# Mutating a helical minibinder against a spider prokineticin domain

The starting design was a 76-residue minibinder that laid helices 1 and 3 against a prokineticin domain-containing protein from Araneidae.

Target sequence: MKYFLVLVLCLFLVKEGTAKCCDGPEDCGPGECCTSKGKYGWCEKFSEKDEECARGVLSSGLYPNRCPCVEGFECKPTKEYYYKGLAIPTDYKCVN

Starting binder: SKEKVKKVKVLMTFIFIDILEEILENNPGIRRFLLRRLAGRGAKDEQSIREIMTEMFQDFLDVLEPYLEDFFADDD

A model of the two together, with the target as the first chain:
């Protein structure tokens, strides 16, 4: 019974929301980037204020796991660890 | 689960820093090799090698992040 309800919900959600696959930024619409989710790319909207963002871009033009920031914001670290004389910036978010 | 991935990335970075320190201390040939190979990125001493290599490792972890997220996907 539980698995039947989960299956029906998953089918319903898949039918309603179709993610666009991409091999590069040209496959995505305006205001979108192609994010790498391992084997495949997915079109996602640019990150907005306080959203997580990509530190850099792959040579393929894809962004690892998340997009860069919308115009007007910069992707900067919001937390920093320090270990054995090294700064380790983390939690990159869009800030202005 | 995103919080677990963030913690794992920091932990992996600490482990990498420890391993790199041991390699550089015990292998002068590797230290010299890295000074040459990373000179274009500003390597001039052991500290700059550590800084450059750690940044490169964090770039690598960003590439791995989708796989890490999949690994912890059911840890809501």
């Amino acid at each position: 019974m539980k698995y039947f309800l989960v299956l029906v919900l998953c089918l319903f959600l898949v039918k309603e929301g179709t993610a666009k696959c991409c091999d590069g930024p040209e496959d995505c619409g305006p205001g979108e980037c192609c994010t790498s989710k391992g084997k495949y790319g997915w079109c996602e909207k640019f990150s907005e204020k306080d959203e997580e963002c990509a530190r850099g871009v792959l040579s393929s033009g894809l962004y690892p796991n998340r997009c860069p920031c919308v115009e007007g914001f910069e992707c900067k670290p919001t937390k920093e660890y320090y270990y054995k004389g090294l700064a380790i910036p983390t939690d990159y978010k869009c800030v202005n | 689960s995103k919080e677990k991935v963030k913690k794992v990335k920091v932990l992996m970075t600490f482990i990498f820093i420890d391993i790199l320190e041991e390699i550089l201390e015990n292998n002068p040939g590797i230290r010299r090799f890295l000074l040459r190979r990373l000179a274009g990125r500003g390597a001039k001493d052991e500290q700059s090698i550590r800084e450059i290599m750690t940044e490169m490792f964090q770039d690598f972890l960003d590439v791995l992040e989708p796989y890490l997220e999949d690994f912890f996907a059911d840890d809501d």

On helix 1, V10, T13, F14 and I17 covered a strand patch formed by target Y81, Y83, L86 and I88, while D18 and E21 paired with target K84. Helix 3 ran from that patch to the target's loops, where D59 and D62 met target R55 and E65 met target R66. Nothing here was made or tested; all structures and binding effects are predictions.

## Variant 1: I17->F + V63->F

Binder I17 nestled among target Y83, K84, L86 and I88, while V63 grazed target L58 and P64. Predicted affinity fell sharply. No reliable pose emerged, so crowding by the larger rings is only a guess.

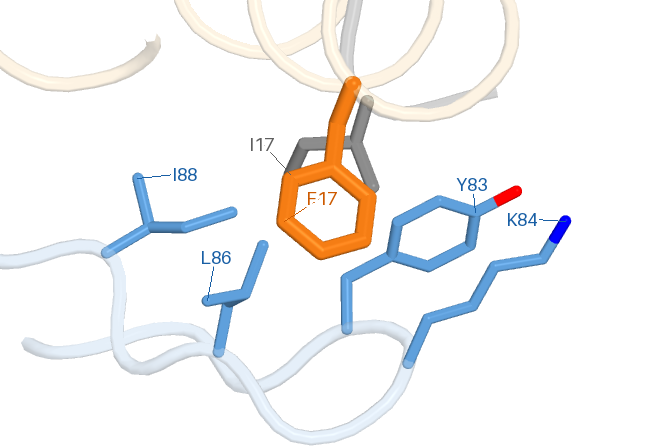
I17->F overlaid on the earlier pose, with the old side chain gray, the new one orange, and target Y83, K84, L86 and I88 blue. In every panel, a dashed line is a polar contact in that particular model; the text counts only contacts that most of the models share.

## Variant 2: E65->I + E69->Y

Binder E65 formed a salt bridge with target R66, and E69 hydrogen-bonded to target N65. The result was a predicted loss. The binder could not be placed with confidence; perhaps greasier side chains suited this polar loop poorly.

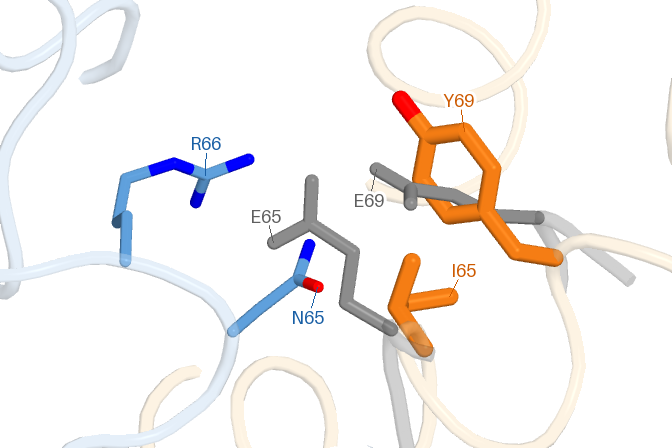
E65->I and E69->Y overlaid on the earlier pose near target N65 and R66.

## Variant 3: Q47->S + D59->Q + D62->S

Binder Q47 hydrogen-bonded to the backbone of target G85, and both aspartates paired with target R55. Predicted affinity fell. The pose was uncertain, plausibly because the arginine had lost both acidic partners.

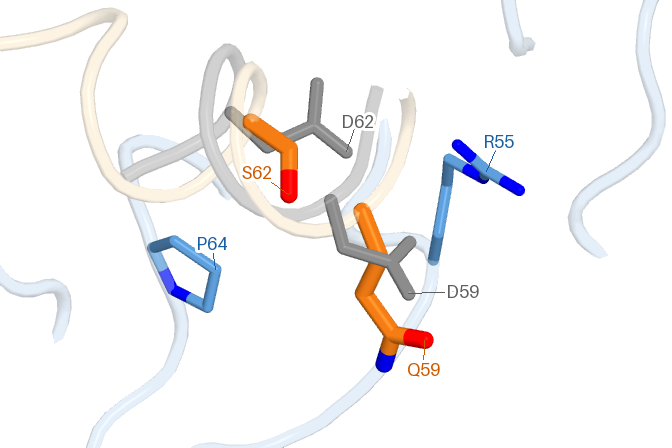
D59->Q and D62->S near target R55 and P64.

## Variant 4: K2->E + F14->I

Binder K2 had no lasting contact, whereas F14 lay against target Y81, Y83 and I88. Predicted affinity was essentially unchanged, so the start remained the incumbent, the best design so far.

I14 kept only target Y83. E2 paired with target R66 but sat near the like-charged target E52, and binder E65 lost its salt bridge. Gains and losses may have cancelled.

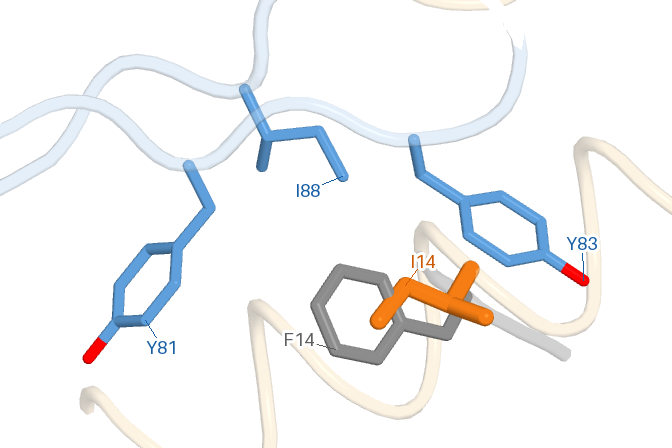
F14->I beside target Y81, Y83 and I88.

## Variant 5: F14->Y + E55->Y + E69->K

Binder F14 covered the strand patch, E55 brushed target R55, and E69 bonded to target N65. Predicted affinity rose, and this became the incumbent.

Y14 kept both target tyrosines. Y55 lay against target R55 and hydrogen-bonded to it, while K69 retained the bond to target N65 despite the nearby positive charge of target R66. Tyrosine suits arginine's flat end group, which may have helped, but no mutation was isolated.

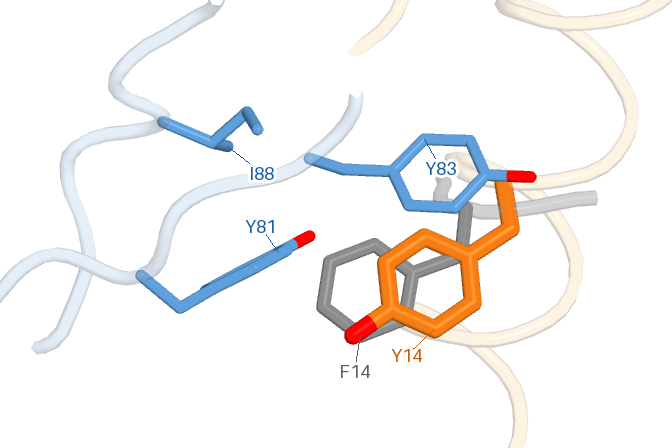
F14->Y beside target Y81, Y83 and I88.

## Variant 6: D59->T + V63->E

In the new incumbent, D59 paired with target R55 and V63 skimmed target L58 and P64. A predicted loss followed. T59 gave up the salt bridge, binder Y55 lost its hydrogen bond, and E63 rested on target L58. A carboxylate against leucine probably sheds water with little in return.

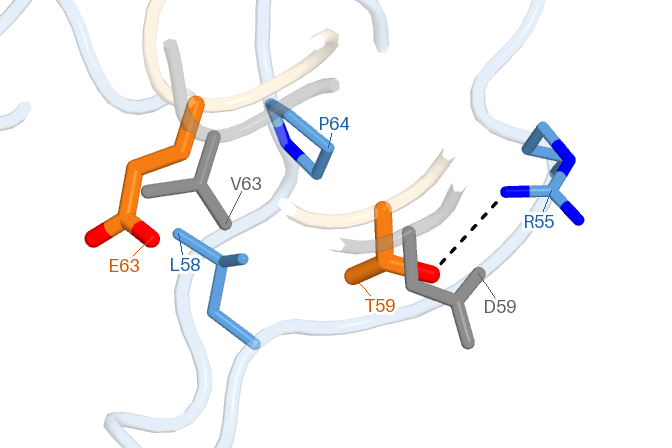
D59->T and V63->E near target R55, L58 and P64.

## Variant 7: R50->K + V63->E + D70->E

Binder R50 bonded to the backbone of target K84 and leaned on target L86. V63 made only glancing contacts, and D70 none that lasted. Predicted affinity dropped.

E70 gained a salt bridge with target K39, but K50 lost the backbone bond and E63 again met target L58. Lysine may lack the reach and geometry that arginine supplied.

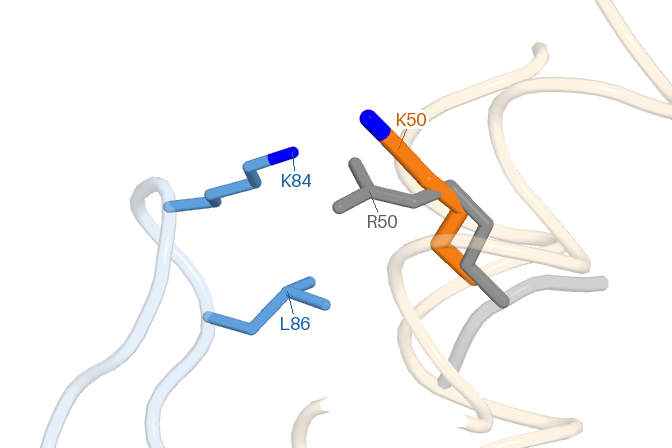
R50->K beside target K84 and L86.

## Variant 8: R50->K + D59->T

Binder R50 held the backbone of target K84, and D59 countered the charge of target R55. Replacing both brought a predicted loss. Both interactions disappeared, as did binder Y14's contact with target Y81. New hydrogen bonds from binder Y55 and Q58 to target R55 apparently did not compensate.

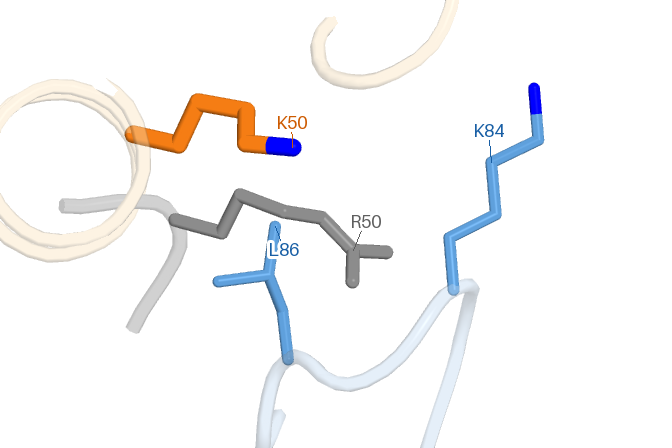
R50->K with target K84 and L86.

## Variant 9: L11->M + V63->E + K69->E

Binder L11 had no stable partner, V63 grazed target L58 and P64, and K69 bonded to target N65. Predicted affinity declined.

M11 stayed uninvolved, E63 lay on target L58, and E69 hardly reached target N65. Binder T13 and I17 also left target I88. These changes may have outweighed any relief of repulsion near target R66.

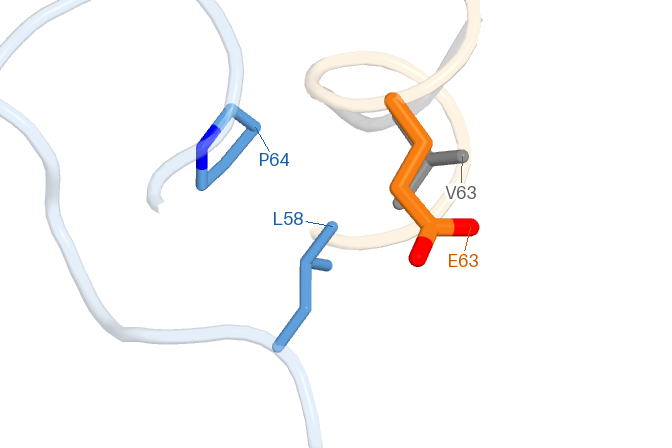
V63->E beside target L58 and P64.

## Variant 10: V8->A + D59->T

Binder V8 made no persistent contact, and D59 was salt-bridged to target R55. This pair gave a predicted gain and was carried forward.

T59 and binder V63 settled on target P64, and binder Q58 on target R55, while A8 stayed off the interface. Since D59->T had also appeared in two predicted losses, its value seemed to depend on its partners, perhaps through a small adjustment of the helices.

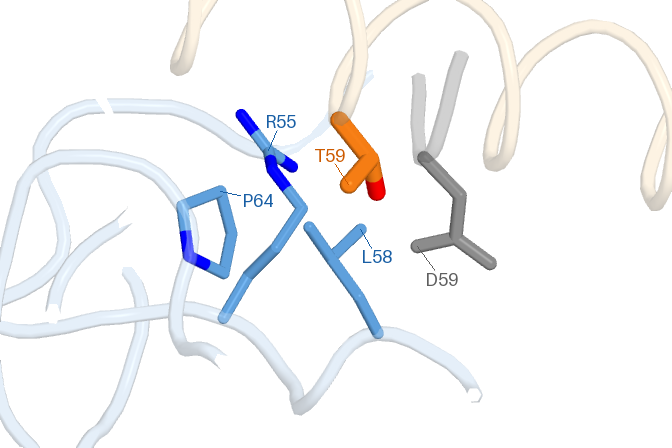
D59->T near target R55, L58 and P64.

## Variant 11: R50->K + V63->E + Y67->V

Binder R50 and Y67 bonded to the backbones of target K84 and K37, respectively, and V63 now sat on target P64. The predicted loss was large.

The pose shifted and both backbone bonds vanished. E63 contacted target L58 and hydrogen-bonded to target S59, apparently a poor exchange for anchors at both ends of helix 3.

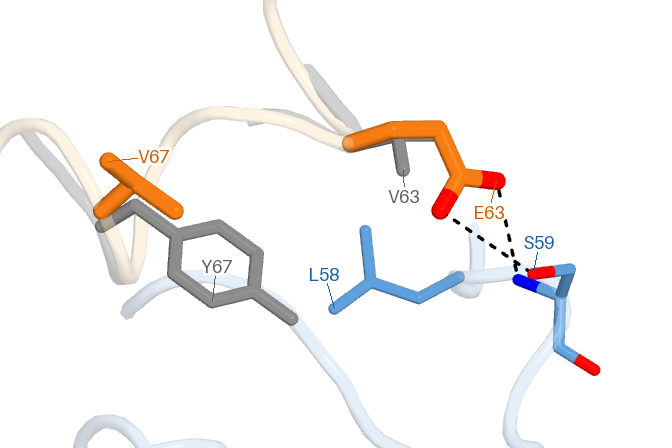
V63->E and Y67->V with target L58 and S59, the old binder overlaid on the new pose.

## Variant 12: K2->R + Y14->N

Binder K2 lacked a regular partner, while Y14 rested against target Y81 and Y83. Predicted affinity fell steeply, and no dependable pose remained. Phenylalanine, tyrosine and isoleucine had all been tolerated at position 14, so small, polar asparagine is the likelier cause.

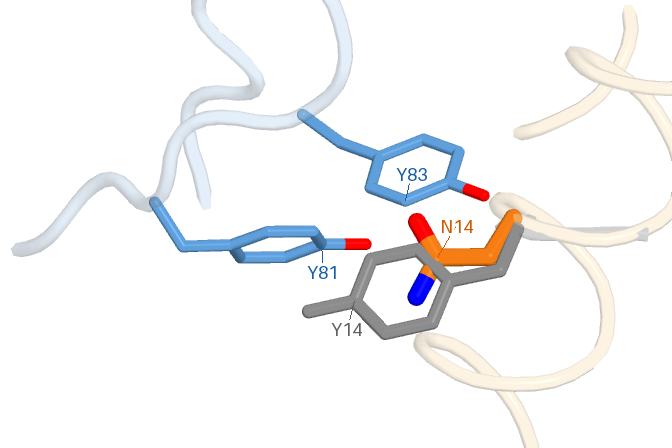
Y14->N overlaid on the earlier pose beside target Y81 and Y83.

## Variant 13: I23->T + R31->F

Neither binder I23 on helix 1 nor R31 on helix 2 consistently touched the target. The variant showed a large predicted loss. The new residues also stayed off the interface, and modest contact changes elsewhere did not explain the result. The binder's own fold may have suffered.

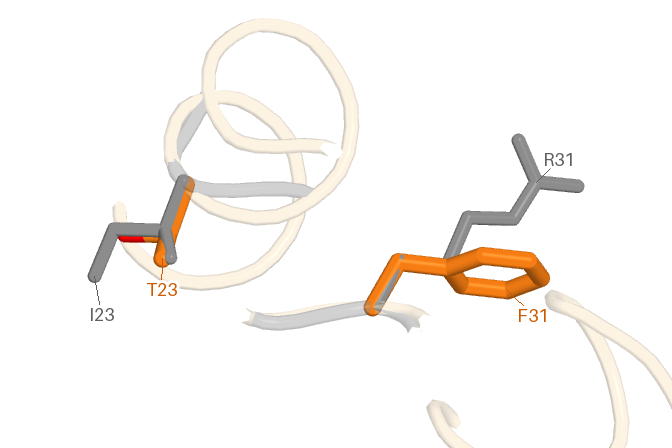
I23->T and R31->F, the old binder overlaid on the new pose, with no target residue close enough to draw.

## Variant 14: Q47->F + V63->S

Binder Q47 bonded to the backbone of target G85, and V63 covered target P64. Predicted affinity plunged, leaving the placement uncertain. Phenylalanine's side chain cannot make that bond and serine offers proline little nonpolar surface, so either could have contributed.

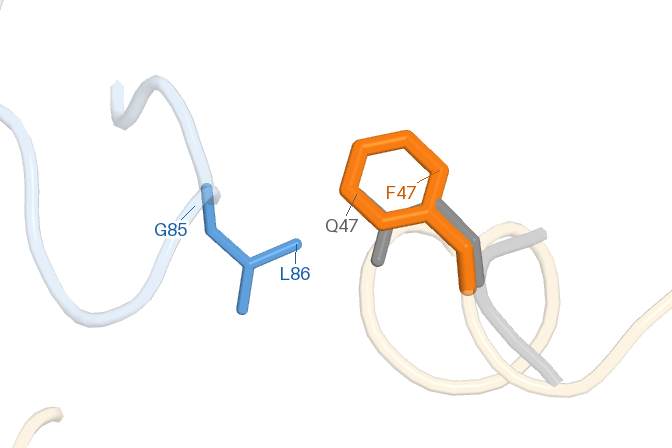
Q47->F overlaid on the earlier pose near target G85 and L86.

## Variant 15: I17->V + V63->F

Binder I17 touched target Y83, K84 and L86, and V63 touched target P64. A heavy predicted loss resulted.

V17 kept the same neighbours, but F63 lay on target L58, binder T59 left target P64, and binder Q58 left target R55. The bulky ring may have unseated helix 3, though a cost from shortening residue 17 cannot be excluded.

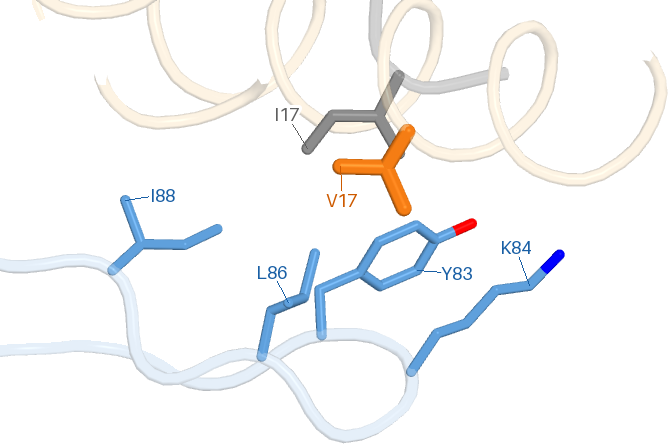
I17->V among target Y83, K84, L86 and I88.

## Variant 16: V63->E + L64->Q

Binder V63 rested on target P64, and L64 had no sustained contact. Predicted affinity rose, making this the incumbent.

E63 hydrogen-bonded to target S36 and fitted against target S36, G38 and P64, while Q64 only brushed target G38. In every earlier variant carrying it, E63 had lain on target L58. The neighbouring glutamine may have let it reach a more suitable polar site, although L64->Q was never tried alone.

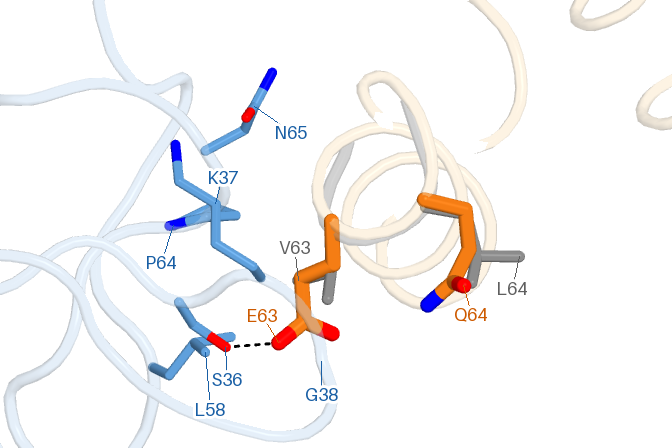
V63->E and L64->Q near target S36, G38, L58 and P64.

## Variant 17: Q58->L + D62->S + P66->D

Binder Q58 contacted target R55 and I88, D62 paired with target R55, and both P66 and the backbone of D62 met target N65. Predicted affinity fell a long way, with no trustworthy pose. Losing the remaining salt bridge to target R55 is one plausible reason.

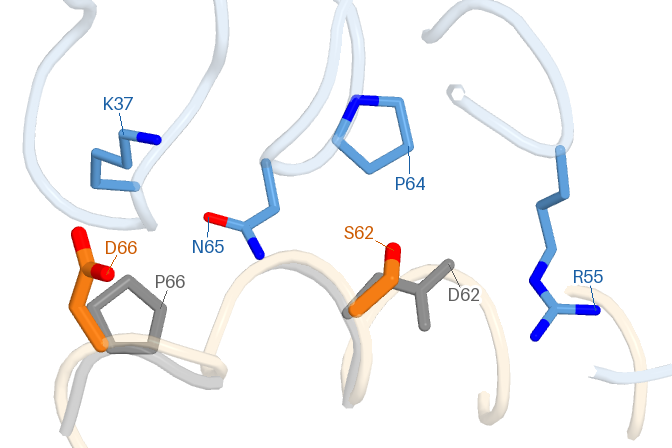
D62->S and P66->D overlaid on the earlier pose near target K37, R55, P64 and N65.

## Variant 18: I17->K + D62->E

Binder I17 sat among target Y83, K84 and L86, and D62 engaged target R55. The outcome was a large predicted loss, and the pose was unresolved. Lysine probably fitted badly in a hydrophobic spot beside target K84, and the longer acid may have strained the salt bridge.

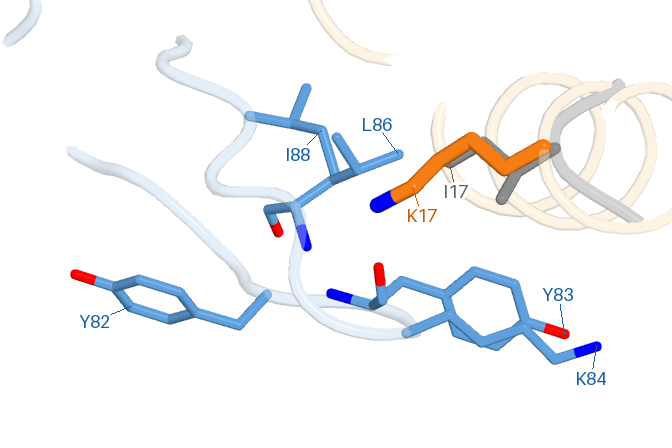
I17->K overlaid on the earlier pose near target Y83, K84, L86 and I88.

## The final design and what this target wants

Variant 16 was the overall best, carrying V8->A + F14->Y + E55->Y + D59->T + V63->E + L64->Q + E69->K, with a large predicted gain over the start.

Final binder: SKEKVKKAKVLMTYIFIDILEEILENNPGIRRFLLRRLAGRGAKDEQSIREIMTYMFQTFLDEQEPYLKDFFADDD

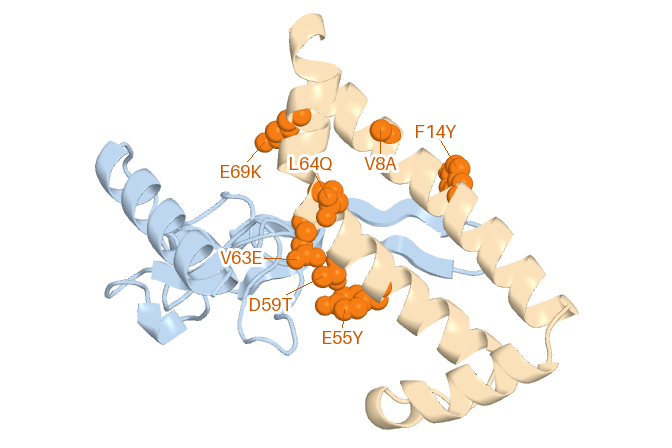
The final complex, with the target pale blue, the binder pale orange and the mutated side chains as orange spheres.

On helix 1, the predictions favored hydrophobic cover for the target's strands: valine at 10, a large side chain such as tyrosine at 14, and isoleucine at 17, with acids at 18 and 21 facing target K84.

On helix 3, they favored Q47 and R50 for bonding to the target backbone, Y55, Q58 and D62 around target R55, and T59 on target P64. Binder E65 paired with target R66, and Y67 held the backbone of target K37. Glutamate at 63 was favored only alongside Q64, when it reached target S36.

Because mutations always came in groups, the cautions are inferences. The predictions argued against a small polar residue at 14, a charge or ring at 17, lysine at 50, serine at 62, and a ring or acid at 63 pressed against target L58. Even positions away from the interface, such as 23 and 31, were not safe to change freely.